Scientist: The target is mammalian Profilin-4: MSHLQNLLLDTLLGTKHVDSAALIKLQEKTLCVTSPGFSVMPSDVRTLLNGFAKNPLLTRREGLYFKEKDYKCVRADDYSLYAKNENTGVVVVKTNMYLVVATYTAGMYPSVCVEATEKLGEYLRKKGN

The starting minibinder is: NNLSPEEREEARREREIFNEGWGRAVRAIQRLARKSKSPDDKEMYSEFGAELKASLERAKAAQ

Co-folded model of the target and the binder:
């Protein structure tokens, strides 16, 4: 269990407004940390990576098909991608080495999920991660 | 552009929930810092915890 797993789980899940969380290694394009019960398939990993490879305007137009649901993109830029479907949402922040992935669902406040994920991403970027 | 009474109440509730969630995260990271035996891990947890706490204080000041 790496210190990154503890940081991810205690920060994001500790808010009580993050349902699931994961880290994806950008270079290897693989899932390296995940919260219990969060099933992220190789096709989902590719989907998230491709969301940052495209022009942000195209990503916002096309949305995101993640874990068999169509999410409407609320924000996309070089470092962040937010998408939602009804009361469920996906927040992805890109760092130097990772995508930080967090989800929220009914009863959770998206602003808490977004801000926690962004702060973790900011910290990782500052430390060269 | 004036908020209705319902809109003002909803905004206040959202701020309270945001502060509670952040507070939980700050305490969780501070706990990791206290429990960690690795000096590098303690520094990382302490540094990140301070950043989260600063964010919480900014949010409270804006209330």
């Amino acid at each position: 269990m790496s210190h990154l797993q503890n940081l991810l789980l205690d920060t994001l899940l500790g808010t009580k407004h993050v349902d699931s969380a994961a880290l994806i290694k950008l270079q290897e394009k693989t899932l390296c940390v995940t919260s219990p019960g969060f099933s992220v398939m190789p096709s989902d990993v590719r989907t998230l990576l491709n969301g940052f490879a495209k022009n942000p305007l195209l990503t916002r137009r096309e949305g995101l098909y993640f874990k068999e649901k169509d999410y409407k993109c609320v924000r996309a830029d070089d470092y962040s991608l937010y998408a939602k479907n009804e009361n469920t949402g996906v927040v992805v922040v890109k760092t130097n080495m990772y995508l930080v992935v967090a989800t929220y669902t009914a009863g959770m406040y998206p602003s808490v999920c977004v801000e926690a994920t962004e702060k973790l991403g900011e910290y990782l970027r500052k430390k060269g991660n | 552009n004036n908020l209705s009474p319902e809109e003002r109440e909803e905004a206040r509730r959202e701020r309270e929930i945001f502060n509670e969630g952040w507070g939980r995260a700050v305490r969780a990271i501070q706990r990791l810092a206290r429990k960690s035996k690795s000096p590098d891990d303690k520094e990382m947890y302490s540094e990140f915890g301070a950043e989260l706490k600063a964010s919480l204080e900014r949010a409270k000041a804006a209330q």

Colleague: All structures and binding effects here are computed, not measured.

Scientist: Is F48I expected to increase the binder's affinity?

Colleague: No; a decrease is expected. F48, on the binder's second helix, nestles among target L7, T11, K119, L120 and Y123. The variant has no reliable bound structure, but the smaller, branched isoleucine probably fills that site poorly.

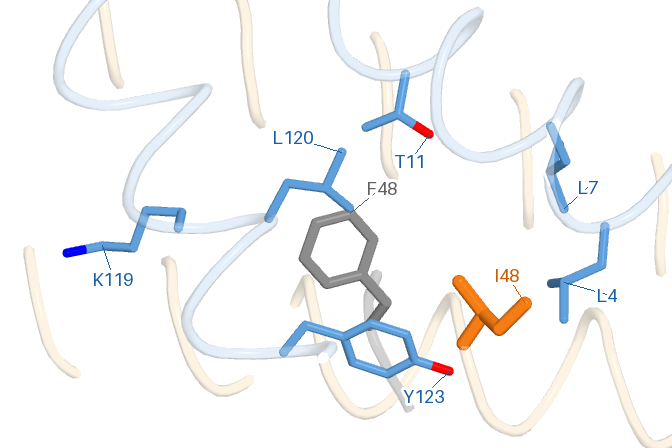
F48I, with the old side chain gray, the new one orange, and target residues including L7, L120 and Y123 blue. Each close-up shows one of several predicted models, with close polar atoms joined by dashes; the text follows the consensus of the predictions, so the two can differ.

Scientist: Does I17L+W22S+Y45W bind more tightly than the incumbent, our best design so far?

Colleague: No; predicted binding is far weaker. Originally, binder I17 meets target H17 and Y109, W22 covers target E115, A116 and K119, and Y45 touches target L7. The new contacts are uncertain, and no single substitution can be blamed.

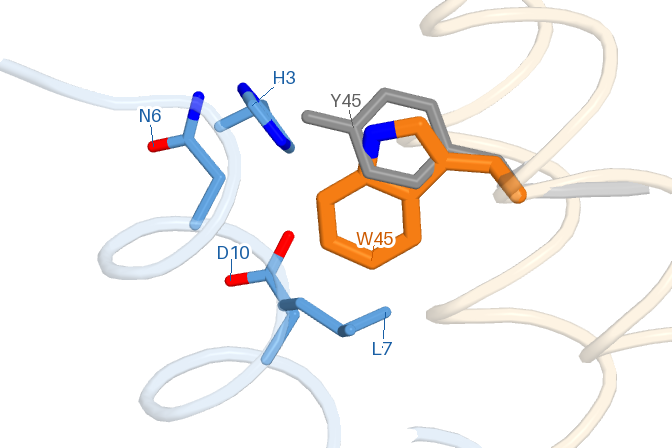
Y45W, overlaid on the incumbent's pose, near target H3, N6, L7 and D10.

Scientist: Does F18L raise, lower or preserve binding?

Colleague: It is predicted to lower it. F18, on the binder's first helix, lies against target S111, V112 and E115. Leucine's placement is uncertain, but it may cover that patch less fully than a flat ring.

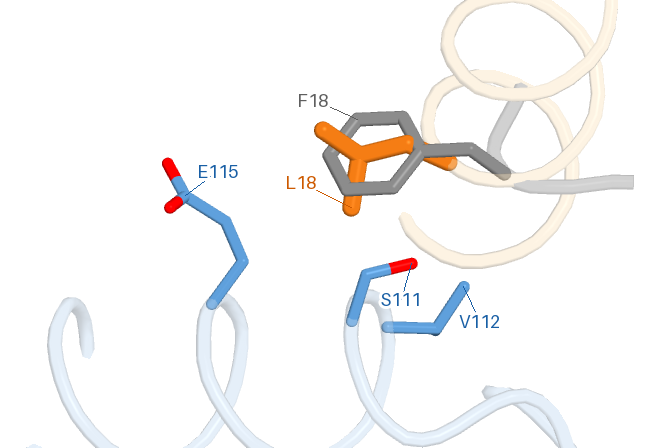
F18L beside target S111, V112 and E115.

Scientist: Characterise the effect of F18V+L32G+E51K.

Colleague: Unfavourable: modelled binding suffers. Besides losing the F18 ring, the binder gives up L32, which rests on target N6 and D10, and reverses the charge of E51, which pairs with target K126. Any of these could matter, and no dependable structure emerges.

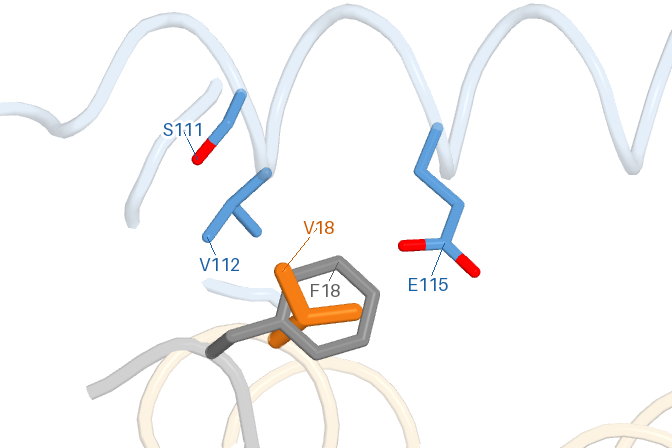
F18V beside target S111, V112 and E115.

Scientist: Briefly: I17F+G21N+E47V and binding?

Colleague: Greatly impaired, in the prediction, with the geometry unresolved. Bulkier binder residues at 17 and 21 might crowd target H17, Y109 and T15. Valine also cannot reproduce E47's hydrogen bond to target Y123 or its salt bridge to K127.

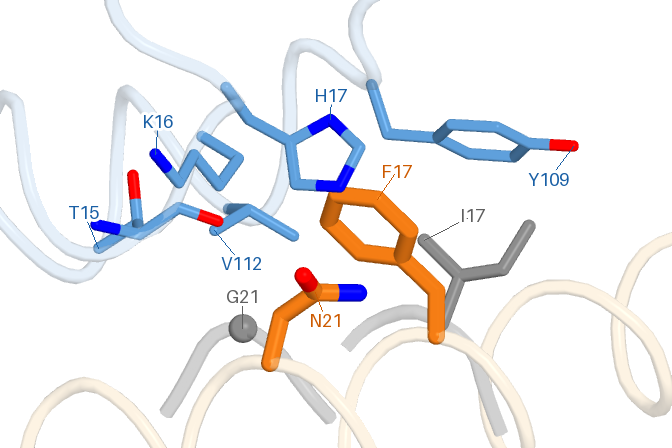
I17F+G21N, overlaid on the incumbent's pose, near target T15, H17 and Y109.

Scientist: Should we expect higher affinity from A25Y+F48L+R58Y?

Colleague: No; expect a decrease. Replacing binder R58 removes a like charge near target K119, but the F48 ring goes too, and tyrosine may not fit where A25 skims target D10, T11, G14 and T15. Without a trustworthy pose, that is conjecture.

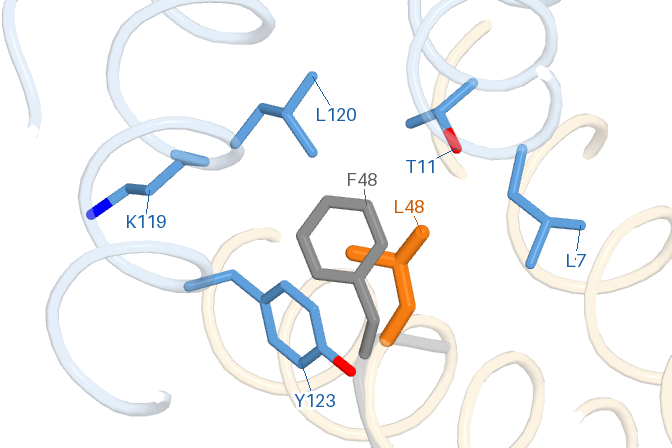
F48L among target L7, T11, K119, L120 and Y123.

Scientist: Does F18V+L32V+F48L bind more tightly than the incumbent?

Colleague: No; computed binding is weaker. Each substitution shrinks a binder side chain that lies against the target. The new arrangement is unclear, but hydrophobicity alone seems insufficient without suitable size and shape.

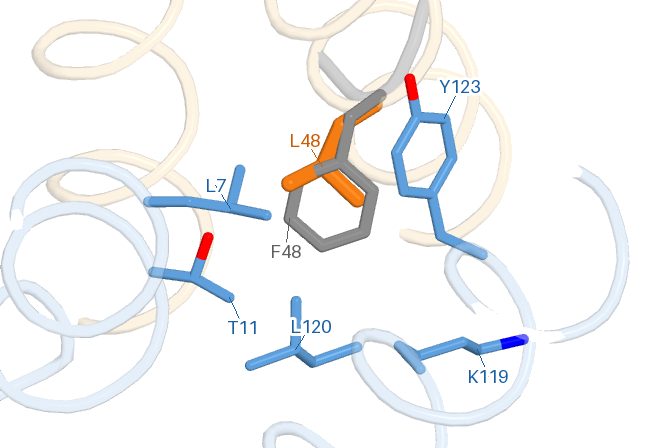
F48L with target L7, T11, K119, L120 and Y123.

Scientist: Indicate whether R24T raises, lowers or preserves binding.

Colleague: It lowers predicted binding, so the start remains the incumbent. Binder R24, on the first helix, hydrogen-bonds to the target's T15 backbone and leans on K16. Threonine is probably too short to do likewise, though its position is uncertain.

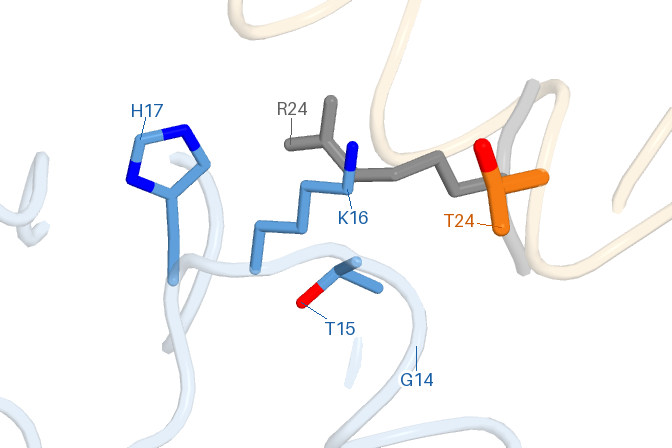
R24T near target G14, T15, K16 and H17.

Scientist: How would you characterise I29A+D41G+E51Y?

Colleague: Strongly favourable: predicted binding improves greatly, making this the incumbent. Binder E51 touches target Y123 and pairs with K126; Y51 instead lies against target K119 and E122 and hydrogen-bonds to E122. Tyrosine plausibly suits these long side chains, offering a ring for their stems and a hydroxyl for a charged tip.

Binder I29 presses on target D10 and T11, whereas A29 only grazes L7 and T11. Position 41 brushes target H3 either way. Elsewhere, binder R24 gains packing against target G14 and T15, and A28 against T11, so the first helix may sit closer. No substitution can be credited alone.

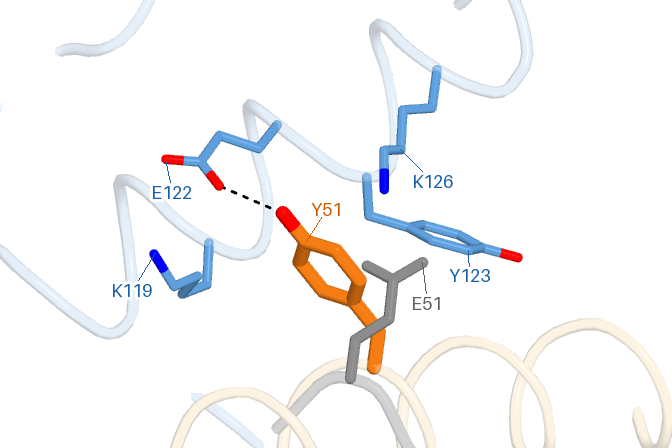
E51Y beside target K119, E122, Y123 and K126.

Scientist: Briefly: D40E on this new incumbent?

Colleague: It impairs modelled binding. Both acidic side chains, on the binder's second helix, only skim target H3, so the contacts do not explain it.

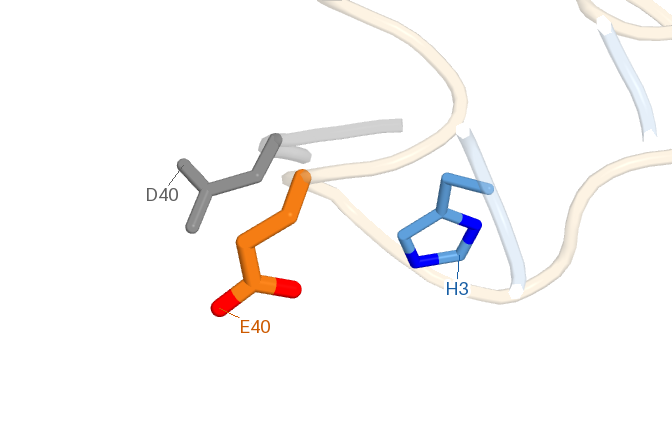
D40E near target H3.

Scientist: Is F48W expected to increase affinity?

Colleague: No; a large decrease is expected, and the variant cannot be placed reliably. Tryptophan may overfill the site between target L7, L120 and Y123. Since isoleucine also loses, the site appears to prefer phenylalanine's particular shape.

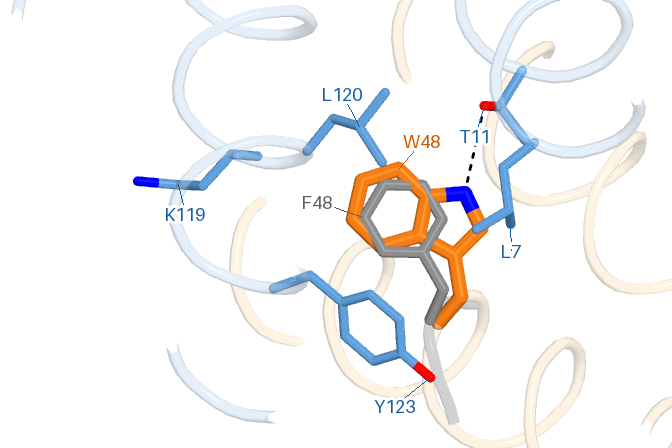
F48W among target L7, T11, K119, L120 and Y123.

Scientist: Does the R24E variant bind more tightly?

Colleague: No; predicted binding is weaker. Binder R24 lies along target G14, T15 and K16 and bonds to the T15 backbone, while glutamate scarcely reaches G14 and T15. Together with R24T, this suggests arginine's length, and perhaps its charge, matters.

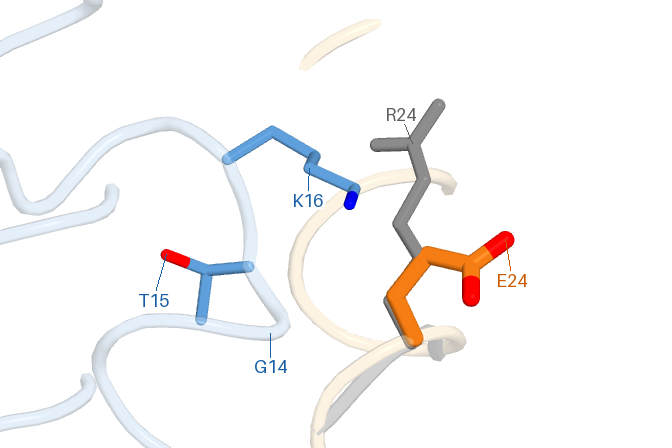
R24E beside target G14, T15 and K16.

Scientist: Does W22N+R24E+M44I raise, lower or preserve binding?

Colleague: It sharply lowers computed binding. Binder N22 and E24 keep no stable hold on the target, and position 44 trades target H3 and L7 for Y123. The binder shifts, losing A25's packing with target T11, L32's with L7, and S38's hydrogen bond to H3. R24E is unfavourable alone, but the others' shares are unknown.

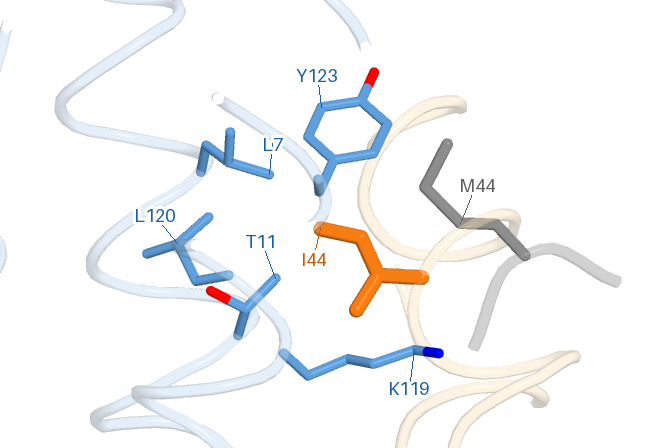
M44I, with the incumbent overlaid on the new pose, near target L7, L120 and Y123.

Scientist: Characterise the effect of R24T+L32Y+Y51R.

Colleague: Very unfavourable: predicted binding suffers badly, with no dependable pose. The binder loses R24's reach, tyrosine may crowd L32's place against target N6, L7 and D10, and R51 swaps the ring for a positive charge near target K119 and K126. Their effects cannot be separated.

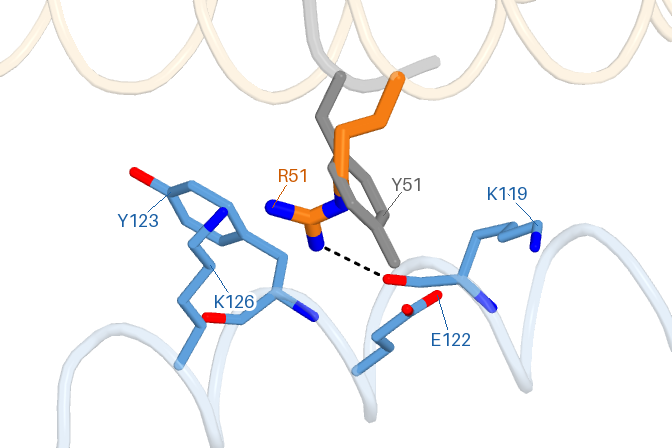
Y51R beside target K119, E122, Y123 and K126.

Scientist: Briefly: A29S+G41Y+L52A and binding?

Colleague: Severely impaired, by prediction. Binder Y41 gains packing and a hydrogen bond with target H3, but A52 loses leucine's hold on target K119, and S29 merely brushes L7. Binder F18, W22 and R24 also lose packing with target S111, E115 and G14, respectively. The local gain apparently cannot offset the wider loosening.

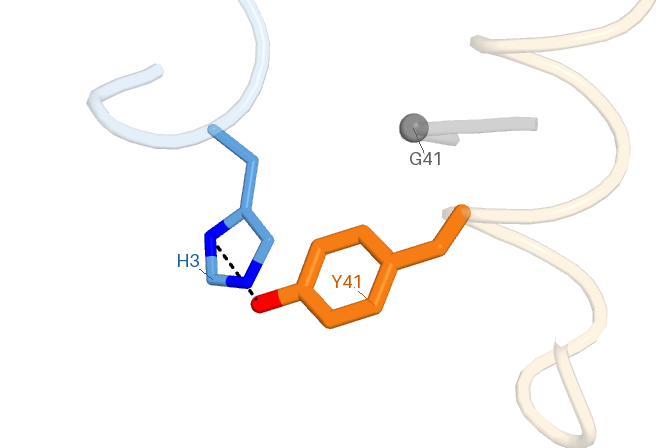
G41Y near target H3.

Scientist: Is W22M expected to increase affinity?

Colleague: Yes, a large increase is expected, and it becomes the incumbent. Binder W22 rests on target E115 and K119, whereas M22 meets E115 and A116. Flexible, nonpolar methionine may fit this helix better than a rigid ring, while offering packing that short, polar serine and asparagine would lack. Binder S55 gains a hydrogen bond to target E115, although R24 loses its T15 backbone bond and its packing with target G14.

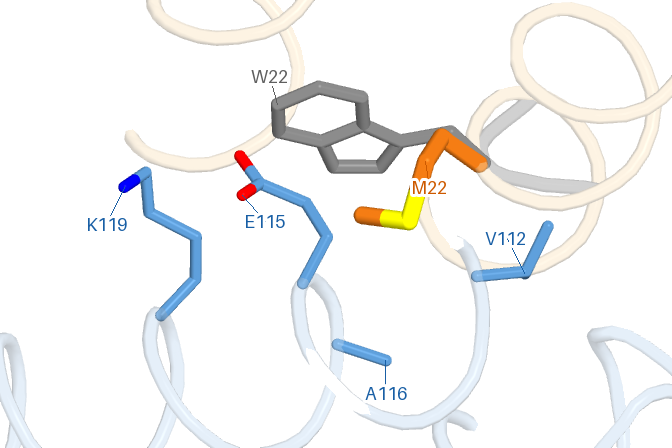
W22M beside target V112, E115, A116 and K119.

Scientist: Which design ranks best overall?

Colleague: The one carrying W22M+I29A+D41G+E51Y, predicted to bind far better than the start: NNLSPEEREEARREREIFNEGMGRAVRAAQRLARKSKSPDGKEMYSEFGAYLKASLERAKAAQ

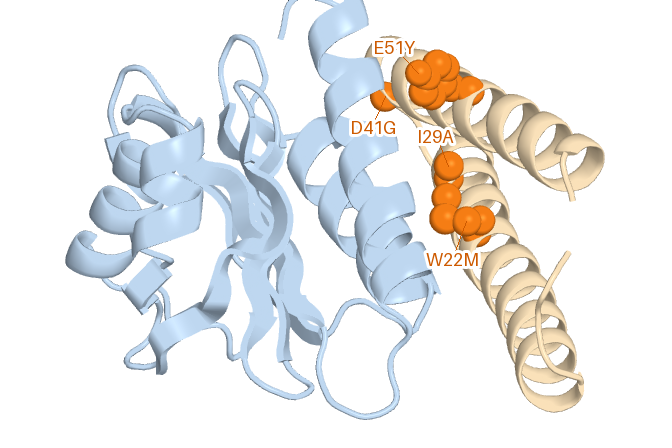
The final complex, with the target pale blue, the binder pale orange, and side chains differing from the start as orange spheres.

Scientist: What does this target want from a binder?

Colleague: The predictions favour phenylalanine at binder position 48, among target L7, T11, K119, L120 and Y123, and at 18, against target S111, V112 and E115. They favour methionine at 22, beside target E115 and A116, and a long arginine at 24, along target T15 and K16, even without its backbone bond.

Support for the rest comes from combined substitutions: tyrosine at 51 against target K119 and E122, small residues at 29 and 41, leucines at 32 and 52, and glutamate at 47 for target Y123 and K127. The predictions argue against shrinking 18 or 48, tryptophan at 48, threonine or glutamate at 24, glutamate at 40 and, less certainly, short polar residues at 22.